The target is the ATP-binding region ATPase domain protein from Caldicellulosiruptor.

Target sequence: MENKFLQLVFTSNLQLVKVVEKEILSFLTRETNISTDELLEFKLIVNELLINAVIHGNKGDSSKSVKVKVGIVDKKLSYIVVEDEGEGFDIGRVFKEYTPYDEKDEIEDLYEFGRGLMIVASLCEKVKQNQKGNKIVAVRRLKKEEDCYV

Starting minibinder: MKEKEKKDLEEDFLEFIKEQIKPMQSAQRQYRKNKDLRDDPDKIKKELKEKFGKIFKEFAKDANEKAKKFFKHLYKRFLRLFADIMEDLKDE

A model of the two together, with the target as the first chain:
């Protein structure tokens, strides 16, 4: 049985999300034999989880941090844990303090980020929060190799 | 009753997400296999934007206004995510 993991802590700002995402995807590429299609699905999952922690969890407070753990169990199962320092929120709540008619597209997208976790839910076997709501665990089964298609 | 309606709407959103991912995966494969197209990400972005729009219109056709807004925001989000993917592929 082989368990591998990557653990990161980063300052809560959007510019670091892409850097951390690349580290996670690089880890997955090194430690698994997943296809580029599956890696794209992981990119979507990771992006949603990290942006959620920065924007909805820490509310853009760059004095706070985001903790990330990504692990592989037996080359069959992956898990992603993202923890923010916020007060917590319920998955699926719509962020009503933010006006939807702000002229910037990024701000409009942020208004809907609470709903963006549905991307994670569509691609993962399990998505769970802790009781406080500041820690999300997503569990995804790794897809089998193409060799199974004969 | 209200729980069942909420569940059905969530299933529609999950299906919409999966249908948007398919053309992203196809476009990524096309980009990686065709070296001449790796220097023209705008062509691939335009083709993908058209496919995303078709899928959005199909799901939004009979949806209520709140659901249409959510599909529209997801549609915009997929356009941005794909632009990011294409930028990453250029750096390979």
């Amino acid at each position: 049985m082989e368990n591998k993991f990557l653990q990161l802590v980063f300052t809560s700002n959007l510019q670091l999300v892409k850097v951390v995402e690349k580290e996670i995807l690089s880890f997955l590429t090194r430690e698994t034999n997943i296809s580029t299609d599956e890696l794209l699905e992981f990119k979507l999952i990771v992006n949603e989880l990290l942006i959620n922690a920065v924007i909805h969890g820490n509310k853009g407070d760059s004095s706070k941090s985001v903790k990330v753990k990504v692990g592989i169990v037996d080359k069959k199962l992956s898990y992603i844990v993202v923890e923010d320092e916020g007060e917590g929120f319920d998955i699926g709540r719509v962020f009503k303090e933010y006006t939807p008619y702000d002229e910037k597209d990024e701000i409009e997208d942020l208004y809907e980020f609470g709903r963006g976790l549905m991307i994670v839910a569509s691609l993962c076997e399990k998505v769970k929060q802790n009781q406080k709501g500041n820690k999300i665990v997503a569990v995804r089964r790794l897809k089998k190799e193409e060799d199974c298609y004969v | 009753m209200k729980e069942k309606e909420k569940k059905d709407l969530e299933e529609d959103f999950l299906e919409f997400i999966k249908e948007q991912i398919k053309p992203m995966q196809s476009a990524q494969r096309q980009y990686r296999k065709n070296k001449d197209l790796r220097d023209d990400p705008d062509k691939i972005k335009k083709e993908l934007k058209e496919k995303f729009g078709k899928i959005f219109k199909e799901f939004a056709k009979d949806a209520n206004e709140k659901a249409k807004k959510f599909f529209k925001h997801l549609y915009k989000r997929f356009l941005r995510l794909f632009a990011d993917i294409m930028e990453d592929l250029k750096d390979e």

All structures and binding changes here are computed predictions, not laboratory measurements.

The first step makes two mutations in the binder, Phe70Leu and Lys76Arg, both in helix 4. Phe70 rests against the target's Arg115 and Met118, while Lys76 has no consistent partner. Against the target, this form is predicted to perform far worse than the starting design, which remains the current lead. The variant has no reliable placement, so its contacts cannot be read. Altered packing at position 70 is a possible cause, but neither mutation is tested alone.

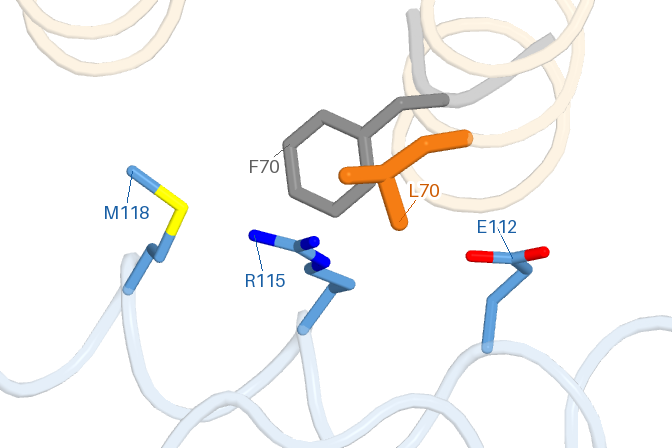
Phe70Leu overlaid on the earlier pose, with the old side chain gray, the new one orange, and target Glu112, Arg115 and Met118 blue. Each close-up shows one of several predicted models, with close polar atoms joined by dashes; some don't hold up in repeat predictions, and the text doesn't count them.

Step 2 pairs Arg29Thr in helix 1 with Leu81Arg in helix 4. Arg29 forms a salt bridge with target Asp37, and Leu81 touches target Leu44. Predicted affinity is severely compromised, and both mutations are dropped. No dependable complex emerges. Threonine cannot keep the salt bridge, and a long, charged arginine may sit poorly beside Leu44.

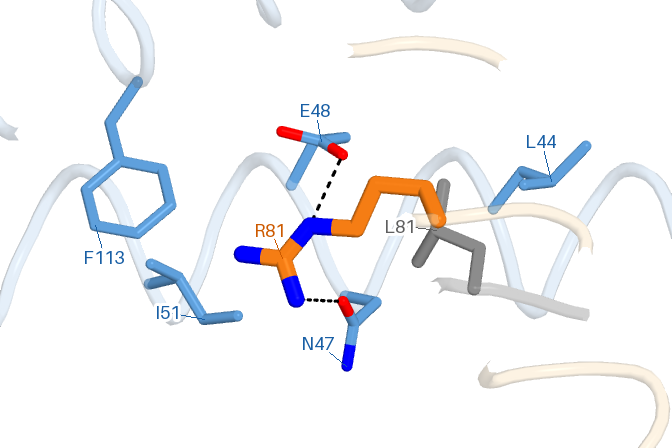
Leu81Arg with target Leu44, Asn47, Glu48, Ile51 and Phe113.

Step 3 combines Gln25Tyr and Arg77Gln. In helix 1, Gln25 lies against target Asp37 and Leu40 and hydrogen-bonds to Glu41 and the Asp37 backbone. In helix 4, Arg77 hydrogen-bonds to target Asn47 and pairs with Glu48. Computed affinity goes sharply down, so the lead stands. The binding geometry is uncertain, though a bulky tyrosine probably cannot reproduce both of glutamine's hydrogen bonds.

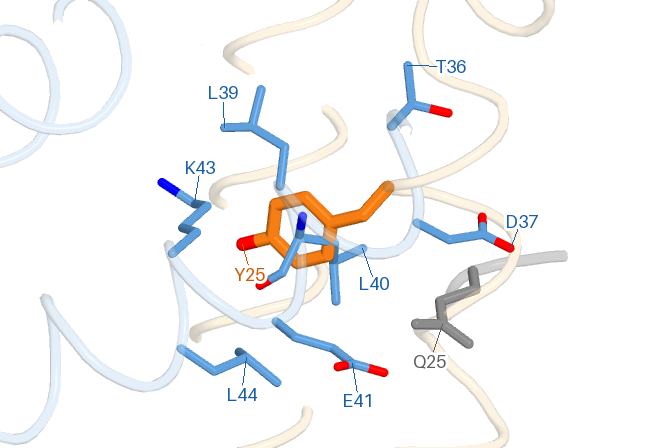
Gln25Tyr overlaid on the earlier pose, near target Asp37, Leu40 and Glu41.

Step 4 tries Leu14Ile and Arg32Tyr, both in helix 1. Leu14 contacts target Met118, Ala121 and Ser122, and Arg32 contacts target Thr36. This form is expected to bind far worse than the current lead and is set aside. Without a credible placement, contacts cannot explain the loss.

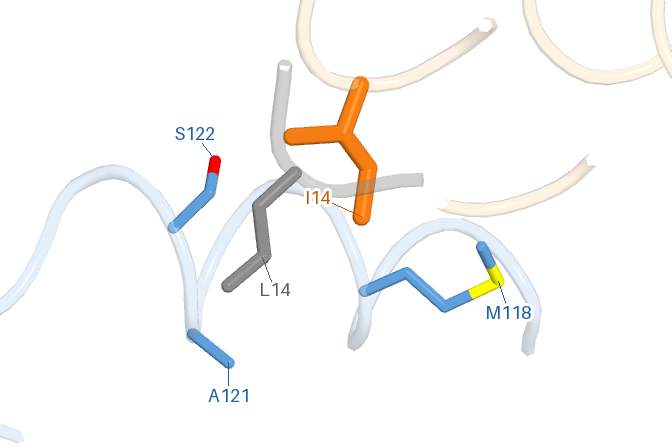
Leu14Ile with target Met118, Ala121 and Ser122.

Step 5 introduces Leu14Glu, at that same site by target Ser122, and Gln28Leu, where the helix 1 glutamine leans on target Leu40. Modelled affinity is badly compromised, and neither mutation is kept. The binder cannot be placed with confidence. Glutamate's length and charge may fit this site poorly, or the change at 28 may be responsible.

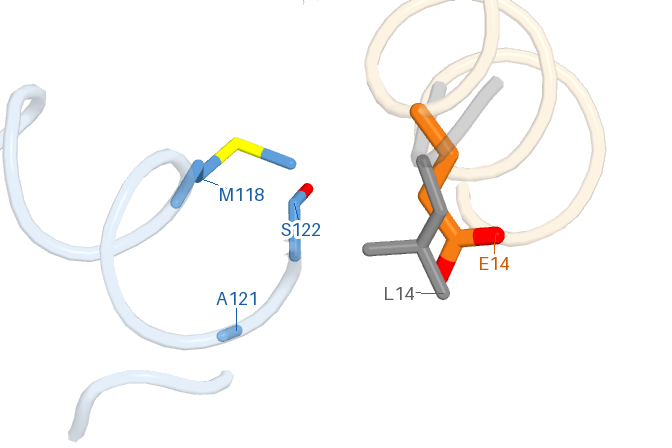
Leu14Glu beside target Met118, Ala121 and Ser122.

Step 6 makes Ile21Gln and Gln28Lys. Ile21, in helix 1, nestles against target Leu44 and Leu123, while Gln28 meets target Leu40. Predicted affinity falls steeply, leaving the lead unchanged. The new contacts are unresolved, but a polar amide between two leucines would plausibly shed water without gaining hydrogen bonds in return.

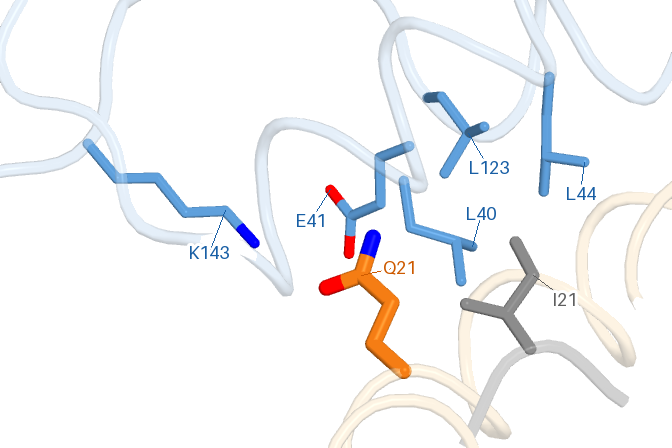
Ile21Gln overlaid on the earlier pose, near target Leu40, Glu41, Leu44 and Leu123.

Step 7 brings Phe13Leu and Arg29Asp to helix 1. Phe13 touches target Met118, and Arg29 is the partner of target Asp37. The variant is predicted to perform far worse than the current lead and is discarded. It finds no convincing position. Charge reversal is a likely contributor, since it would turn attraction to Asp37 into repulsion.

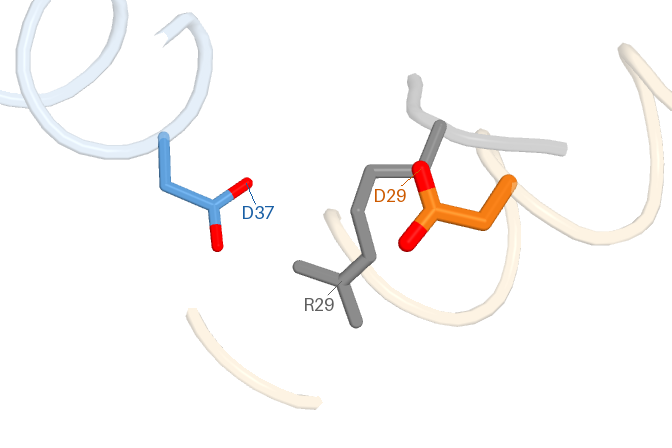
Arg29Asp overlaid on the earlier pose, with target Asp37.

Step 8 tests Glu10Phe and Ile21Ala. Glu10, in helix 1, lies against target Met118, and Ile21 against target Leu44 and Leu123. Expected affinity is heavily compromised, so the lead stays. No trustworthy arrangement is found. Alanine's single methyl group may leave a gap where isoleucine reaches both leucines.

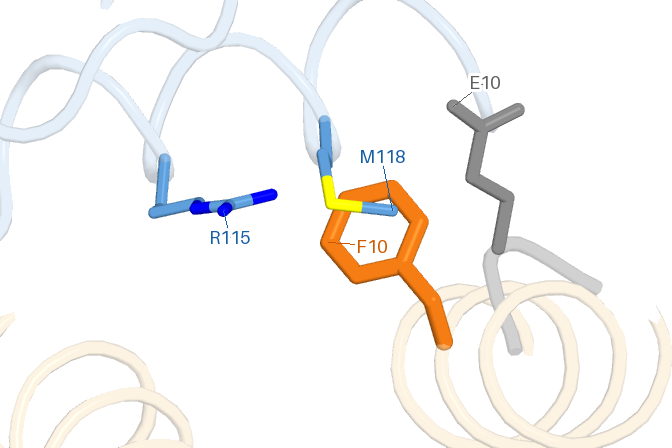
Glu10Phe overlaid on the earlier pose, with target Arg115 and Met118.

Step 9 combines Leu14Tyr, Met24Ala and Asp88Met. Leu14 sits by target Ser122, and Met24, also in helix 1, covers target Leu40. Asp88, in helix 4, forms salt bridges with target Lys18 and Lys43, though near the like-charged Glu21. Computed affinity drops sharply, and all three are rejected. With the geometry uncertain, crowding at 14, lost packing at 24 and lost charge pairing at 88 are all candidate causes.

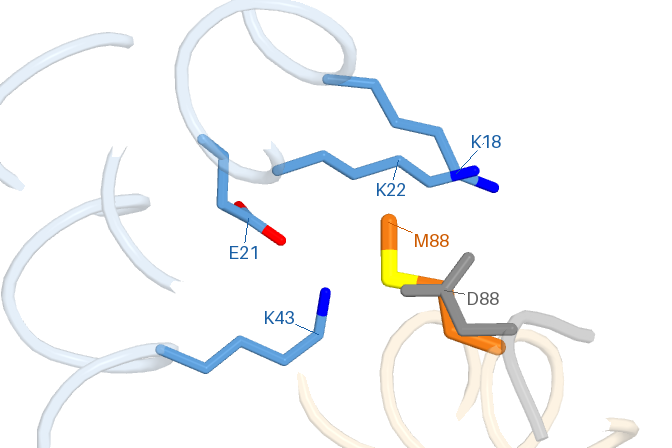
Asp88Met overlaid on the earlier pose, with target Lys18, Glu21, Lys22 and Lys43.

Step 10 revisits Leu14Ile, now with Arg29Trp, replacing the residues that meet target Ser122 and Asp37, respectively. This form is modelled to bind far worse than the current lead and is not retained. Its placement is unreliable. Tryptophan cannot form the salt bridge, and isoleucine's branching near the backbone may also be unwelcome, since both variants carrying Leu14Ile fare badly.

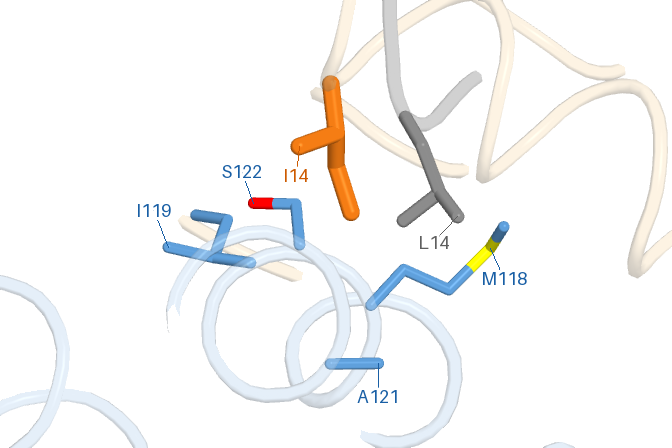
Leu14Ile overlaid on the earlier pose, with target Met118, Ile119, Ala121 and Ser122.

Step 11 makes Phe13Tyr and Ile17Thr, one turn apart in helix 1. Both original residues touch target Met118, and Ile17 also reaches target Ile119 and Ser122. Predicted affinity is severely compromised, and the lead holds. No clear binding mode appears. Each mutation adds a hydroxyl near a largely nonpolar patch, and the smaller threonine probably covers less of it.

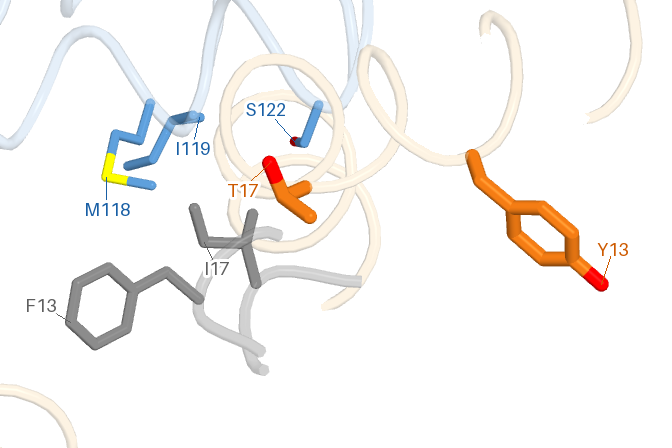
Phe13Tyr and Ile17Thr overlaid on the earlier pose, with target Met118, Ile119 and Ser122.

Step 12 joins Ile21Thr, Met24Gln and Arg29Val. On the target, Ile21 contacts Leu44 and Leu123, Met24 contacts Leu40, and Arg29 pairs with Asp37. Expected affinity is far down, so the starting design is still the lead. The contacts cannot be trusted, but making two hydrophobic positions polar while removing a salt bridge could loosen much of helix 1.

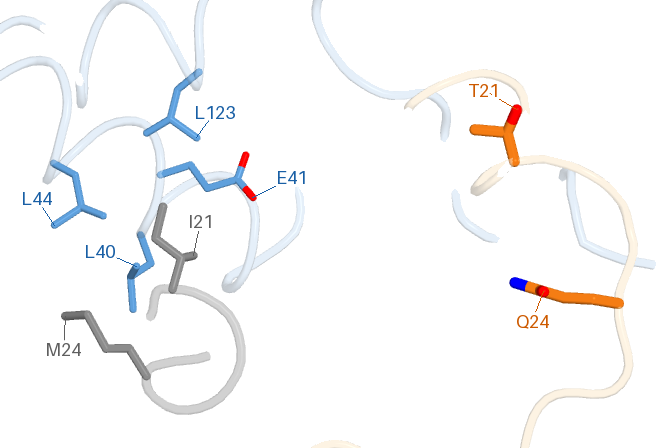
Ile21Thr and Met24Gln overlaid on the earlier pose, with target Leu40, Glu41, Leu44 and Leu123.

Step 13 pairs Lys6Arg with Arg77Ile. Lys6, in helix 1, has no lasting target contact, whereas Arg77 bonds to target Asn47 and Glu48. This form is predicted to perform better than the current lead and replaces it. Arg6 still has no steady partner, and Ile77 only grazes target Glu48, Gly116 and Ile119. However, the binder's Arg80 takes over the hydrogen bond to Asn47 and the salt bridge to Glu48. Isoleucine may suit the nonpolar surroundings while letting this neighbour do the polar work, which could explain the contrast with the Arg77Gln variant, though neither substitution is isolated.

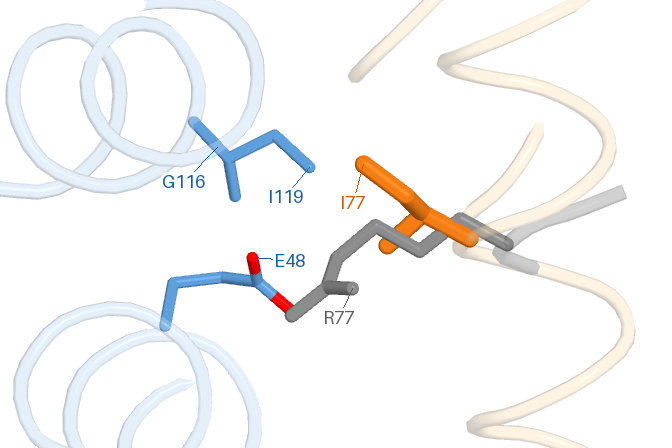
Arg77Ile, with the old binder overlaid on the new pose, near target Glu48, Gly116 and Ile119.

Step 14 applies Leu14Ala and Arg80Asn to this lead, in which Leu14 touches target Ser122 and Arg80 engages target Asn47 and Glu48. Modelled affinity is greatly compromised, and both are dropped. Ala14 still meets Ser122, but Asn80 has no stable partner and the binder shifts. Some new packing appears, while the binder's His73 loses a hydrogen bond to target Arg115 and its Phe78 leaves target Ile119. Asparagine, shorter and uncharged, probably cannot anchor helix 4 as arginine does.

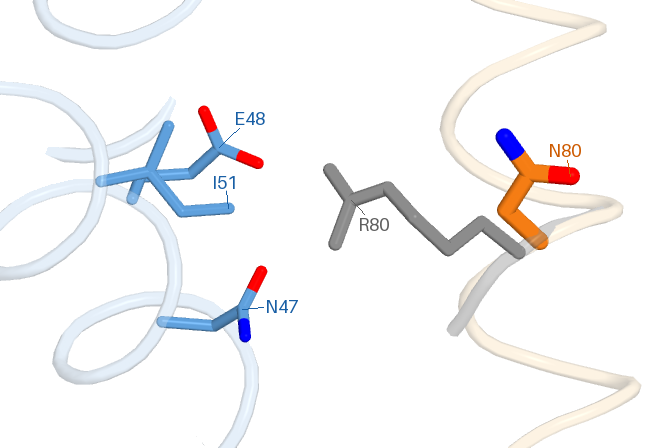
Arg80Asn with target Asn47, Glu48 and Ile51.

Step 15 puts Lys69Tyr and Leu74Trp into helix 4. Lys69 makes no regular contact, and Leu74 just brushes target Arg115. Computed affinity goes steeply down, so the lead is unchanged. Tyr69 reaches target Tyr98 and hydrogen-bonds to the Glu108 backbone, while Trp74 settles on target Met118 and Ile119. Yet the binder's Phe70 loses its hold on Arg115 and Met118, and its His73 loses the bond to Arg115. The large rings seem to displace interactions worth more than those they add.

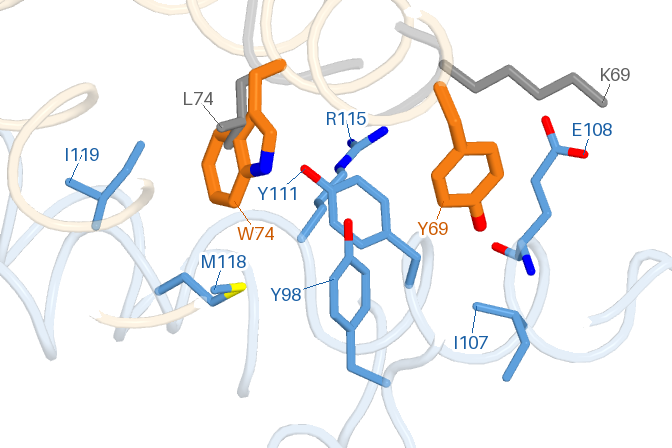
Lys69Tyr and Leu74Trp, with the old binder overlaid on the new pose, near target Tyr98, Glu108, Arg115, Met118 and Ile119.

Step 16 combines Phe13Ala, Leu14Asp and Phe70Ile. In the lead, Phe13 touches target Met118, Leu14 touches target Ser122, and Phe70 lies against target Tyr98, Arg115 and Met118. This form is expected to bind better than the current lead, and all three mutations carry forward. Ala13 lightly contacts target Phe95, Asp14 hydrogen-bonds to Ser122, and Ile70 stays on Met118. Aspartate may have just the reach for that serine, unlike the longer glutamate, but the gain belongs to the three together. Neither phenylalanine ring appears essential in this setting.

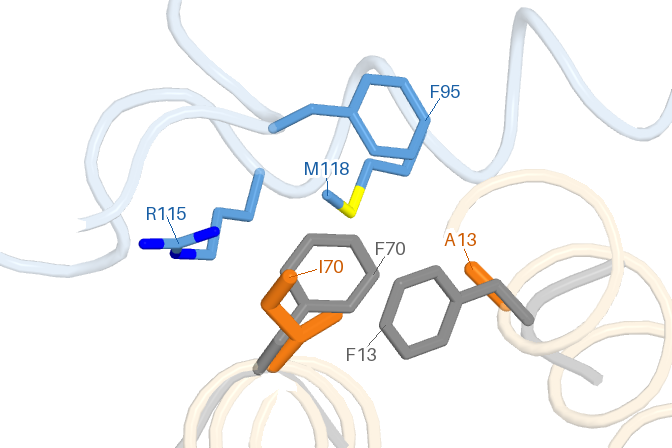
Phe70Ile and Phe13Ala, with the old binder overlaid on the new pose, near target Phe95, Arg115 and Met118.

Step 17 makes Lys72Glu and Leu81His in helix 4. Lys72 has no persistent partner, and Leu81 rests on target Leu44 and Asn47. Predicted affinity is improved, and this variant becomes the lead. Glu72 also lacks a steady contact. His81 keeps both of leucine's partners and adds packing and a hydrogen bond with target Glu48. Its compact, polar ring plausibly suits this partly polar site better than the arginine tried earlier, although a contribution from Glu72 cannot be excluded.

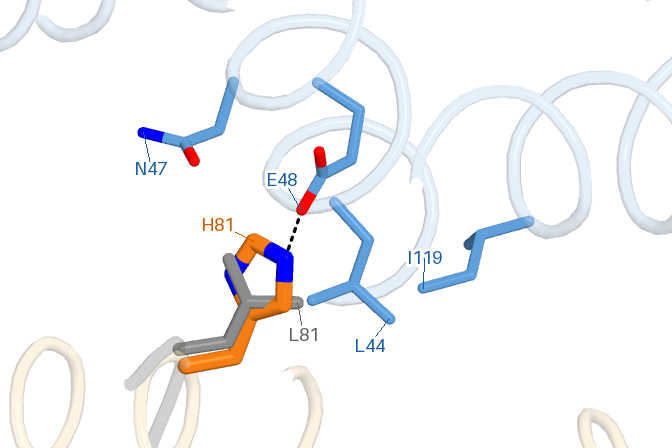
Leu81His with target Leu44, Asn47, Glu48 and Ile119.

That lead is the best design overall. It carries Lys6Arg, Phe13Ala, Leu14Asp, Phe70Ile, Lys72Glu, Arg77Ile and Leu81His, has a confidently modelled interface, and is predicted to bind far better than the start.

Final sequence: MKEKERKDLEEDADEFIKEQIKPMQSAQRQYRKNKDLRDDPDKIKKELKEKFGKIFKEFAKDANEKAKKIFEHLYKIFLRHFADIMEDLKDE

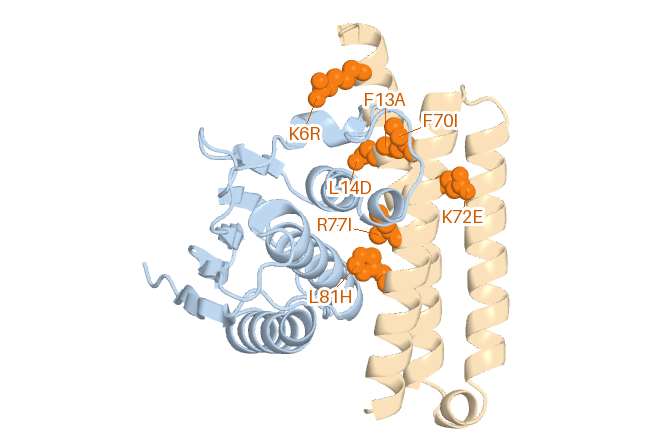
The whole final complex, with the target pale blue, the binder pale orange, and side chains that differ from the start as orange spheres.

For this target, the predictions favor a hydrophobic strip along binder helices 1 and 4. Ile17, Ile70, Leu74 and Phe78 cover the target's Met118 and Ile119 patch, Ile21 meets target Leu44 and Leu123, and Met24 and Ile85 cover target Leu40. Small alanine is accepted at binder position 13, and isoleucine at 77.

Around that strip, they favor polar side chains with suitable reach and charge. On helix 1, these are Asp14 for target Ser122, Gln25 for target Glu41 and the Asp37 backbone, and Arg29 for the Asp37 side chain. On helix 4, they are His73 for target Arg115, Arg80 and His81 for target Asn47 and Glu48, and Asp84 and Asp88 for target Lys18 and Lys43.

Because every mutation comes with others, the warnings about single positions are inferences. The predictions disfavor small or polar residues at binder positions 17, 21 and 24, loss of arginine at 29 or 80, and bulky rings at 69 and 74 that win contacts at their neighbours' expense.